# Antibody Fv variants against NusA

The target is the probable transcription termination protein NusA from Halococcus morrhuae.

Target sequence: MRVTLSDTALRHIALFEDVTGASAVDCLVDDDRVCFLVATGEMSDAIGPDGTTVEQVEERLDKRVSLVENADTAELFVANALAPAVVHNVTISENASTVAYAEVDRADTGVAIGRDGETIETARRLAERQFDIDDIELA

Starting Fv, with heavy and light chains each numbered sequentially: VH: EVQLVQSGAEVKKPGSSVKVSCKASGYTFSRYNIGWVRQAPGQGLEWMGYIIPSLGGTRYAQKFQGRVTITADESTTTAYMELSGLTSDDTAVYYCAREYYGSGFDYWGQGTTVTVSS VL: EIVLTQSPDFQSVTPKEKVTITCRASQKIGSWLHWYQQKPDQPPKLLIKYAWESISGVPSRFSGSGSGTDFTLTINGLEAEDAGTYYCQQSDETPYTFGPGTKVDIK

Computed backbone of the complex, before any changes:
Amino acid sequence: MRVTLSDTALRHIALFEDVTGASAVDCLVDDDRVCFLVATGEMSDAIGPDGTTVEQVEERLDKRVSLVENADTAELFVANALAPAVVHNVTISENASTVAYAEVDRADTGVAIGRDGETIETARRLAERQFDIDDIELA
Amino acid sequence: EVQLVQSGAEVKKPGSSVKVSCKASGYTFSRYNIGWVRQAPGQGLEWMGYIIPSLGGTRYAQKFQGRVTITADESTTTAYMELSGLTSDDTAVYYCAREYYGSGFDYWGQGTTVTVSS
Amino acid sequence: EIVLTQSPDFQSVTPKEKVTITCRASQKIGSWLHWYQQKPDQPPKLLIKYAWESISGVPSRFSGSGSGTDFTLTINGLEAEDAGTYYCQQSDETPYTFGPGTKVDIK
């Protein structure tokens, strides 16, 4: 399904692209944080040397910024959205709802959830938008 | 070179409508928003709204909601602003200007003077 | 709707002196603040985007600073051709809004 970007998302993507030179295909804008879905292969441009480029984006937005690398398949996409947690496998179940089951290394369950659940929440929002996935379960 | 060329000055009676055109050239029309900003004599700048080609939609300032219609024709690379129910308070210079998604209005039309007289 | 205020309303300044114009937003707008110059009978001209970023072709004497709610445009060494009215404008959310303007004259 084609993702619709709000005018707020478009403005944030434009600023991101201006600062980093990388492309973003989606953007989640909250009061205190922003997540960019970065075009495949462009994460190093977005981050910059020692993270200095993404820090410039944070400075301009006055918000925390997180980055997720886009992927062509739902399974890789979910794994990317949970990075840096080690994901061994992702299985998509399509019954009454579509659920991604991510086999996360037990040592990394906390990393996959993130502070206050921010990582898993962001991953769920992006997966729903990009692949119509209704939920992500950690297995 | 980027250019925005607007239609000529208009004199209108109260209660009528005006439609101002803005012909764009020198860039890929669909990649930029076209906004409309007006300026009453001796007054500041007032944003009216814009058209967002990538969304296929418009945003209007609340003050003009219901009276303004902003459209664009990609085949002629022309944007239009129509304002209805004119009063003397609508006497102003009307500008079109382009922006790349909130990065500031980097190119402006020459302005179109609209005079609403009783 | 985000209200922008500017100070001062008017300045008469000796050539070569420093001009400082402030813009204050009614809420935090990050760096989504742009500055324009308007000369009589002309459209506005973009001077600074994103609070700080210079525009190609704009003299280096123009600079911007600030973030959040408080922003400053500085003309470091006013020239005669800089006389005009200066506006700030926010693009943090629609509807976009402009400040009321600051008129700068040559003394």

All structures and effects on binding here are computed predictions, and none has been measured.

## Light K28→Q

The starting Fv serves as the template, the best design so far, on which a variant is built. Light K28, in CDR-L1, has no steady contact with the target. Variant K28→Q is predicted to behave as a severely compromised binder.

The complex no longer settles into a reliable arrangement, so Q28 has no contacts to interpret. The lost positive charge may matter even without a steady partner. The template keeps K28.

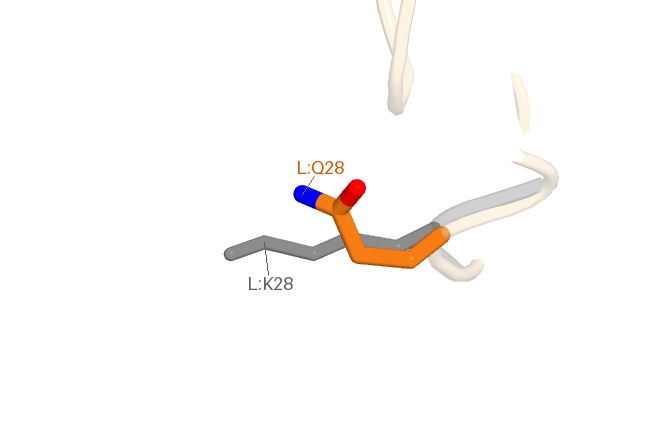
Light K28→Q, with the old binder overlaid on the new pose, the old side chain gray and the new one orange; target residues, blue in these close-ups, are too distant to appear. Throughout, dashed lines are the polar contacts of just the one model drawn; the text goes by what most predictions agree on, which may be fewer bonds.

## Light T94→H

Light T94, in CDR-L3, only grazes target D7 and R11. With histidine there, the modelled hold on the target is far looser.

The variant cannot be placed on NusA with confidence. An imidazole ring may be too bulky for this spot, though no contacts confirm that. T94 stays.

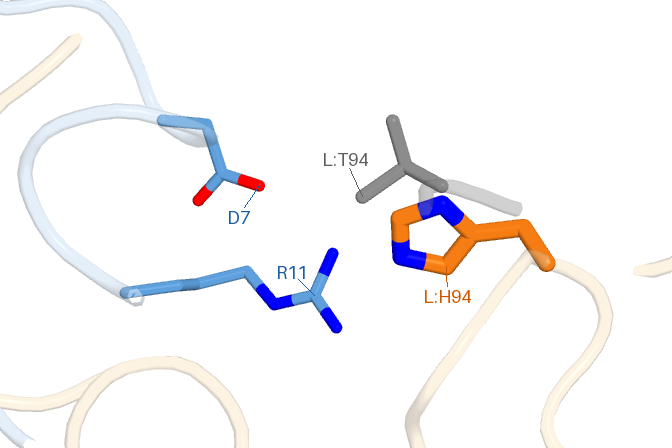
Light T94→H, with target D7 and R11.

## Light E93→Y

Light E93, also in CDR-L3, makes marginal contact with target R11. The computed binding verdict for E93→Y is much worsened.

No dependable pose emerges. Removing a negative charge near the target arginine could be costly, but the faint original contact does not explain so large a drop. The template is unchanged.

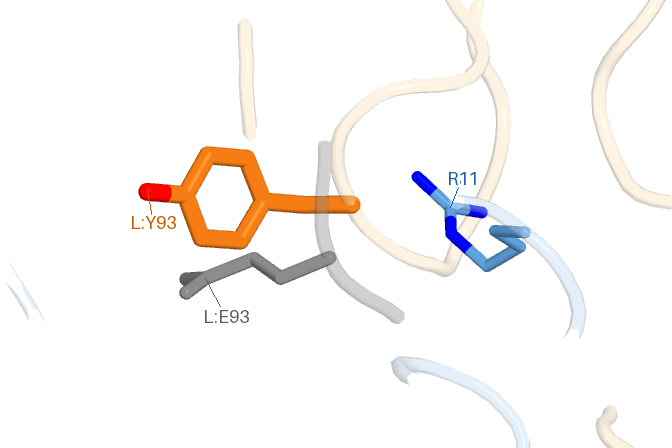
Light E93→Y, with target R11.

## Light K28→R

This edit exchanges light K28, which lacks a steady partner, for another positive side chain. In the prediction, the change seems to help greatly.

R28 forms a salt bridge with D62, in a loop of the target. Elsewhere, light K49 gains a salt bridge with target D18, light Y50 rests against that same aspartate, and heavy L55 meets target S6. Arginine's longer reach and broad guanidinium group probably secure a pairing that lysine cannot hold and neutral glutamine cannot make. This variant becomes the template.

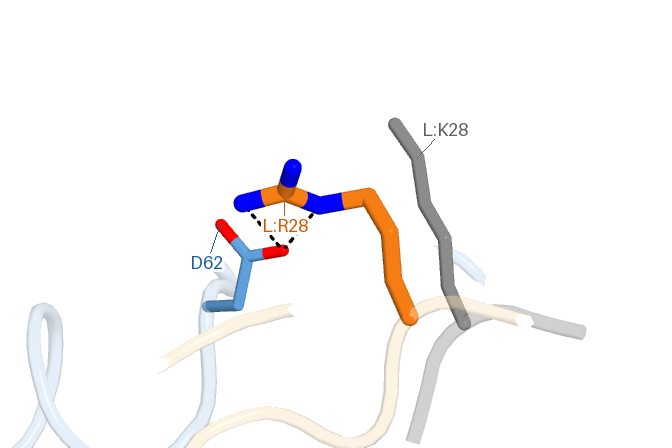
Light K28→R, with target D62.

## Light S31→Q + T94→N

Light S31, in CDR-L1, lies against target R60, and their backbones share a hydrogen bond. Light T94 brushes target D7 and R11. Under S31→Q + T94→N, predicted affinity goes down sharply.

Q31 hydrogen-bonds to the side chain and backbone of target R60, but the backbone-to-backbone bond is gone. N94 bonds to target D7 and R11, and light Y96 also bonds to R11. Meanwhile, light K49 loses its salt bridge to target D18, and heavy I52 and L55 part from target D7 and S6, respectively. The new bonds may come at the price of a shifted interface, though this variant alone cannot apportion the loss. Neither edit is kept.

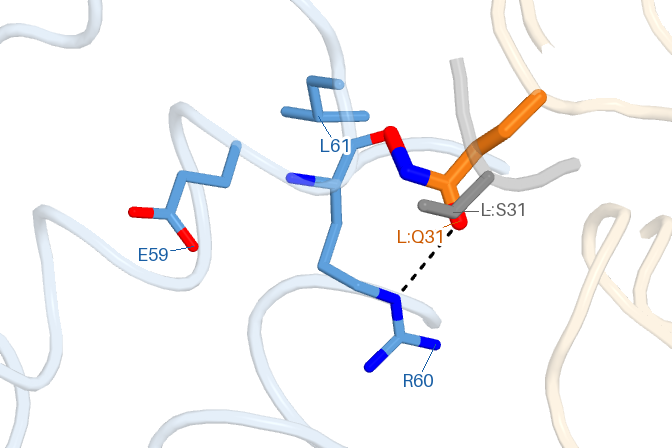
Light S31→Q, with target E59, R60 and L61.

## Light D92→F + Y96→D

Both CDR-L3 residues engage target R11, light D92 through a backbone hydrogen bond and light Y96 through packing. Variant D92→F + Y96→D is modelled as a binder roughly equivalent to the template.

D96 forms a salt bridge with target R11, while F92 hardly reaches it. Heavy Y50 gains packing against target D7 and R11, but heavy R59 loses its salt bridge to D7, and heavy Y101 leaves target R11 and A14. Gains and losses plausibly cancel, and the template stays as it is.

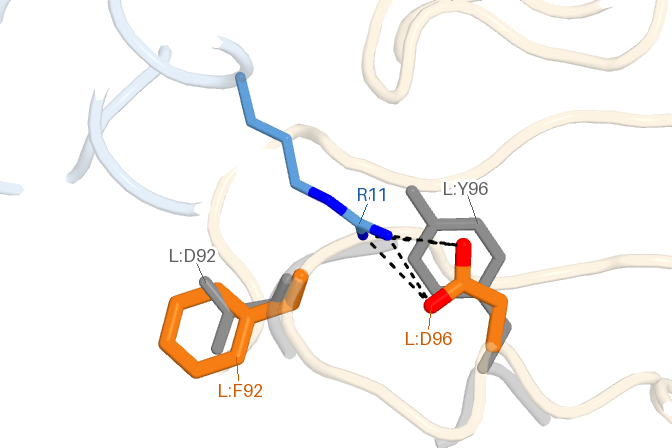
Light D92→F + Y96→D, with target R11.

## Light T94→N

Here asparagine replaces light T94, at the fringe of target D7 and R11, with no accompanying edit. The expected effect is a looser hold on the target.

N94 again hydrogen-bonds to both residues. Further bonds join heavy Y100 to target E17, light S31 to the target R60 backbone, and light Y96 to target R11. However, heavy I52 and L55 lose their packing around target S6, D7 and L10, which may outweigh the polar gains. The drop is smaller than with S31→Q + T94→N, suggesting that Q31 carries a cost of its own. The template retains T94.

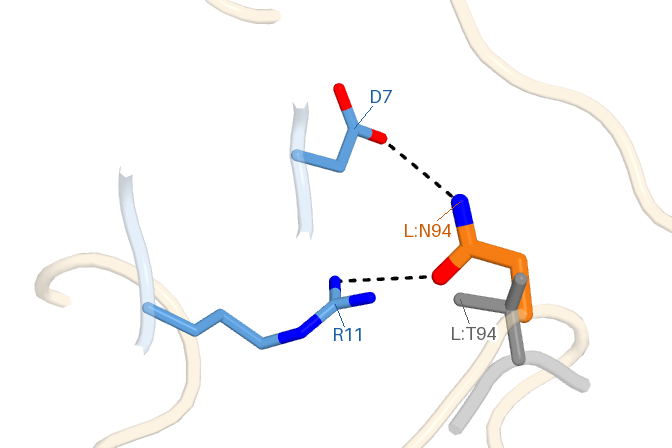
Light T94→N, with target D7 and R11.

## Heavy G57→R + light D92→Y

Heavy G57, in CDR-H2, has no side chain and no lasting target contact. Light D92 bonds to target R11 through its backbone. For the pair of edits, the computed binding verdict is improved.

R57 makes a salt bridge with target D7 and a hydrogen bond to the backbone of target L5, while Y92 preserves the backbone bond to R11. Light S31 gains a bond to the target R60 backbone, and heavy I52 and L55 lose packing around target S6, D7 and L10. The arginine's contacts could compensate for that loss, but neither edit is tested alone, so the credit belongs to the pair. Both enter the template.

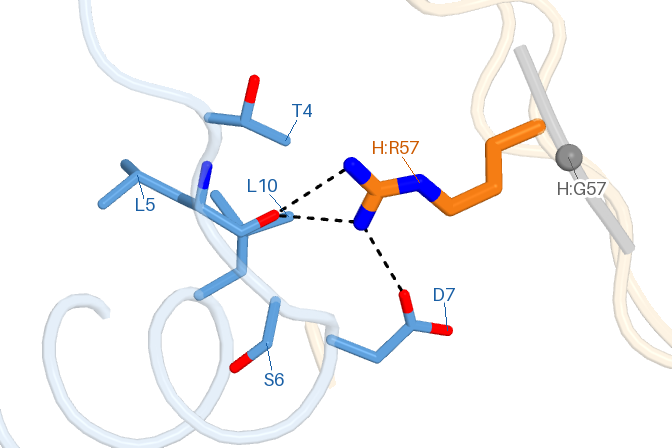
Heavy G57→R, with target T4, L5, S6, D7 and L10.

## Light S91→F

Light S91, in CDR-L3, offers another backbone hydrogen bond to target R11. The S91→F change seems to hurt predicted binding.

F91 keeps that bond, and light Y96 gains one to R11. Heavy Y50, however, loses its own bond to R11, and heavy R59 no longer leans on target D7. The large ring probably disturbs how the two chains meet around these residues. S91 stays.

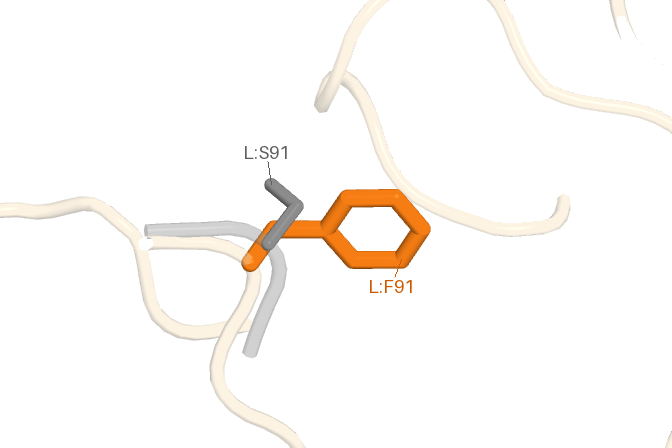
Light S91→F, with no target residue near enough to be drawn.

## Light W32→H

Light W32, in CDR-L1, spreads across target R11, H12, L15 and L61, all in helices. Under W32→H, computed affinity goes down.

H32 retains only the contact with L15, and neighboring light S31 loses a hydrogen bond to the target R60 backbone. A small, polar ring is likely a poor cover for this partly hydrophobic patch. The edit is not carried forward.

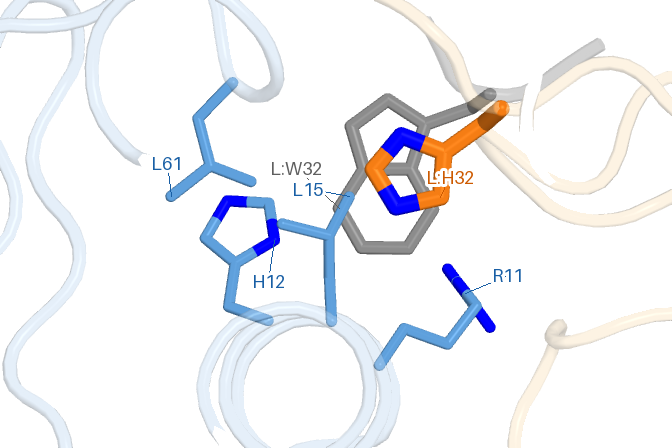
Light W32→H, with target R11, H12, L15 and L61.

## Light S31→K

In the template, light S31 sits against target R60 and bonds to its backbone through both main chain and side chain. Variant S31→K is predicted to be a much poorer binder.

Its placement is too uncertain to assign contacts. A long, positive side chain beside the target arginine may bring both crowding and repulsion. Together with the glutamine variant, this points to a preference for a small residue, and S31 remains.

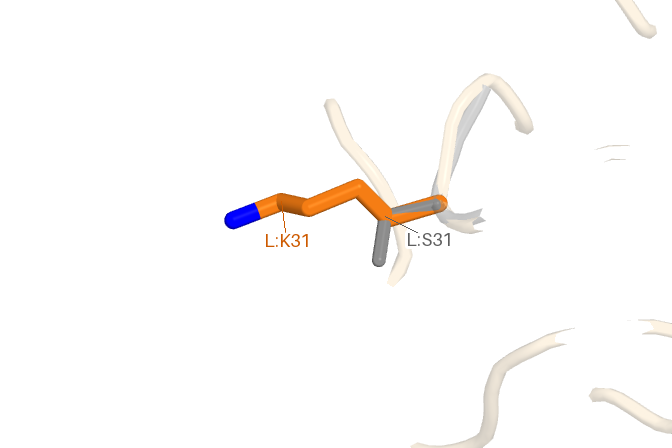
Light S31→K, with the old binder overlaid on the new pose and no target residue within drawing range.

## Light Y92→W

Light Y92 holds target R11 by a backbone hydrogen bond. With tryptophan in its place, the modelled grip on the target is far looser.

No trustworthy pose results. Tryptophan could make the same backbone bond, so that contact does not explain the outcome. Phenylalanine and tyrosine are accommodated here in paired edits, which hints that the fused ring is too large. The template keeps Y92.

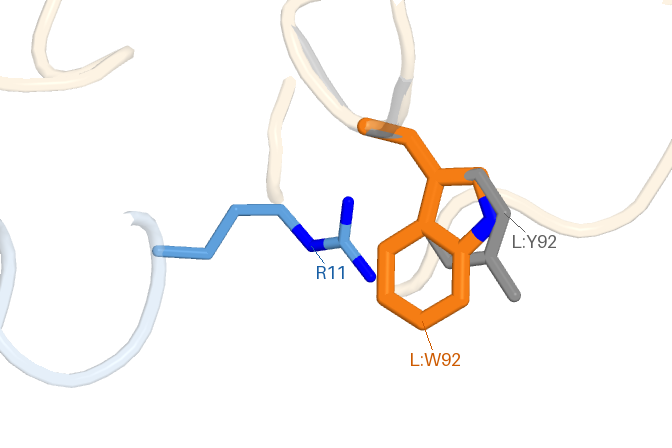
Light Y92→W, with target R11 and the old binder overlaid on the new pose.

## Light W32→F

Phenylalanine replaces light W32, which covers target R11, H12, L15 and L61. The predicted verdict is improved binding.

F32 touches the same residues, and no contacts change elsewhere, so the contacts alone do not account for the gain. A compact, nonpolar ring may fit more comfortably than tryptophan while supplying the hydrophobic surface that histidine lacks. F32 joins the template.

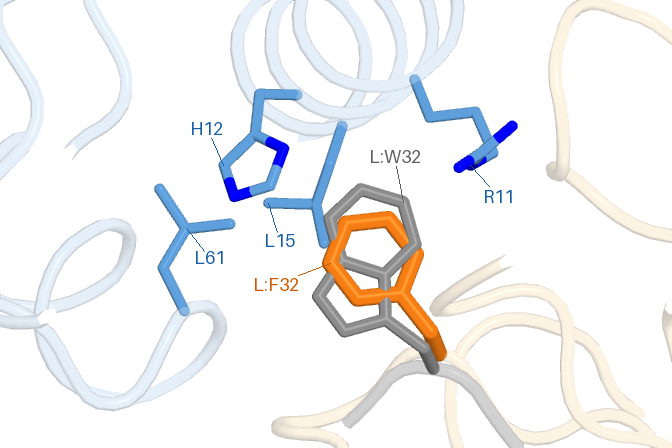
Light W32→F, with target R11, H12, L15 and L61.

## Heavy R57→Y

Heavy R57 forms a salt bridge with target D7 and bonds to the target L5 backbone. The R57→Y change seems to do little or nothing to modelled binding.

Y57 hydrogen-bonds to the D7 backbone instead. Heavy I52 regains contact with target D7, and heavy L55 settles against target L5 and S6. In exchange, packing is lost between heavy R59 and target D7 and between light F32 and target H12, along with a bond from light S31 to the target R60 backbone. The salt bridge thus appears replaceable by other contacts. The template keeps R57.

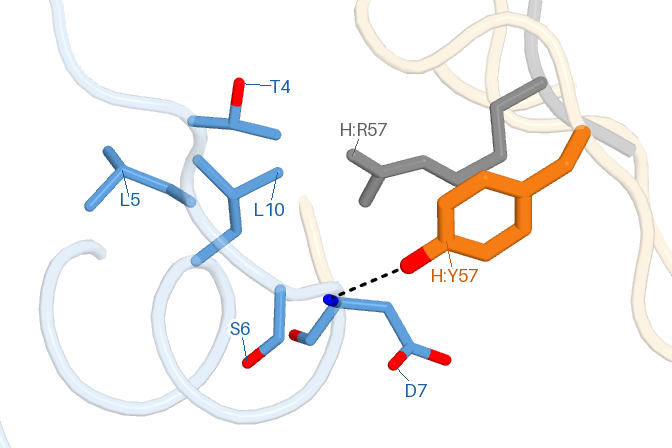
Heavy R57→Y, with target T4, L5, S6, D7 and L10.

## What NusA wants from a binder

The best design overall carries heavy G57→R with light K28→R + W32→F + D92→Y. It is predicted to bind far better than the start, with a confidently modelled interface.

Final sequence: VH: EVQLVQSGAEVKKPGSSVKVSCKASGYTFSRYNIGWVRQAPGQGLEWMGYIIPSLGRTRYAQKFQGRVTITADESTTTAYMELSGLTSDDTAVYYCAREYYGSGFDYWGQGTTVTVSS VL: EIVLTQSPDFQSVTPKEKVTITCRASQRIGSFLHWYQQKPDQPPKLLIKYAWESISGVPSRFSGSGSGTDFTLTINGLEAEDAGTYYCQQSYETPYTFGPGTKVDIK

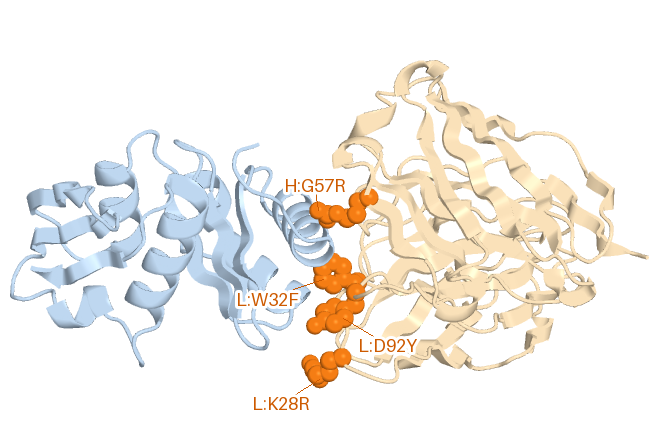
The whole final complex, with the target pale blue, the binder pale orange and side chains that differ from the start as orange spheres.

In CDR-L1, the predictions favor arginine at light 28 to reach target D62, the largest gain from a single edit. They also favor a small serine at light 31 against the target R60 backbone, and a nonpolar aromatic ring at light 32 over target R11, H12, L15 and L61, with phenylalanine the best of those tried.

Target R11 is held by the backbones of light S91 and Y92, the ring of light Y96 and a hydrogen bond from heavy Y50. Target D7 takes hydrogen-bonding or positive partners in heavy Y50, R57 and R59, although tyrosine serves about equally at 57. Light K49 pairs with target D18, while aromatic heavy Y100 and Y101 and light Y50 and W52 cover the helical surface. These last five positions are not tested by edits.

The predictions disfavor glutamine at light 28, long side chains at light 31 and histidine at light 32. In light CDR-L3, they argue against phenylalanine at 91, tryptophan at 92, tyrosine at 93, and histidine or asparagine at 94. Extra hydrogen bonds do not by themselves improve predicted binding, so each new contact needs weighing against those lost elsewhere.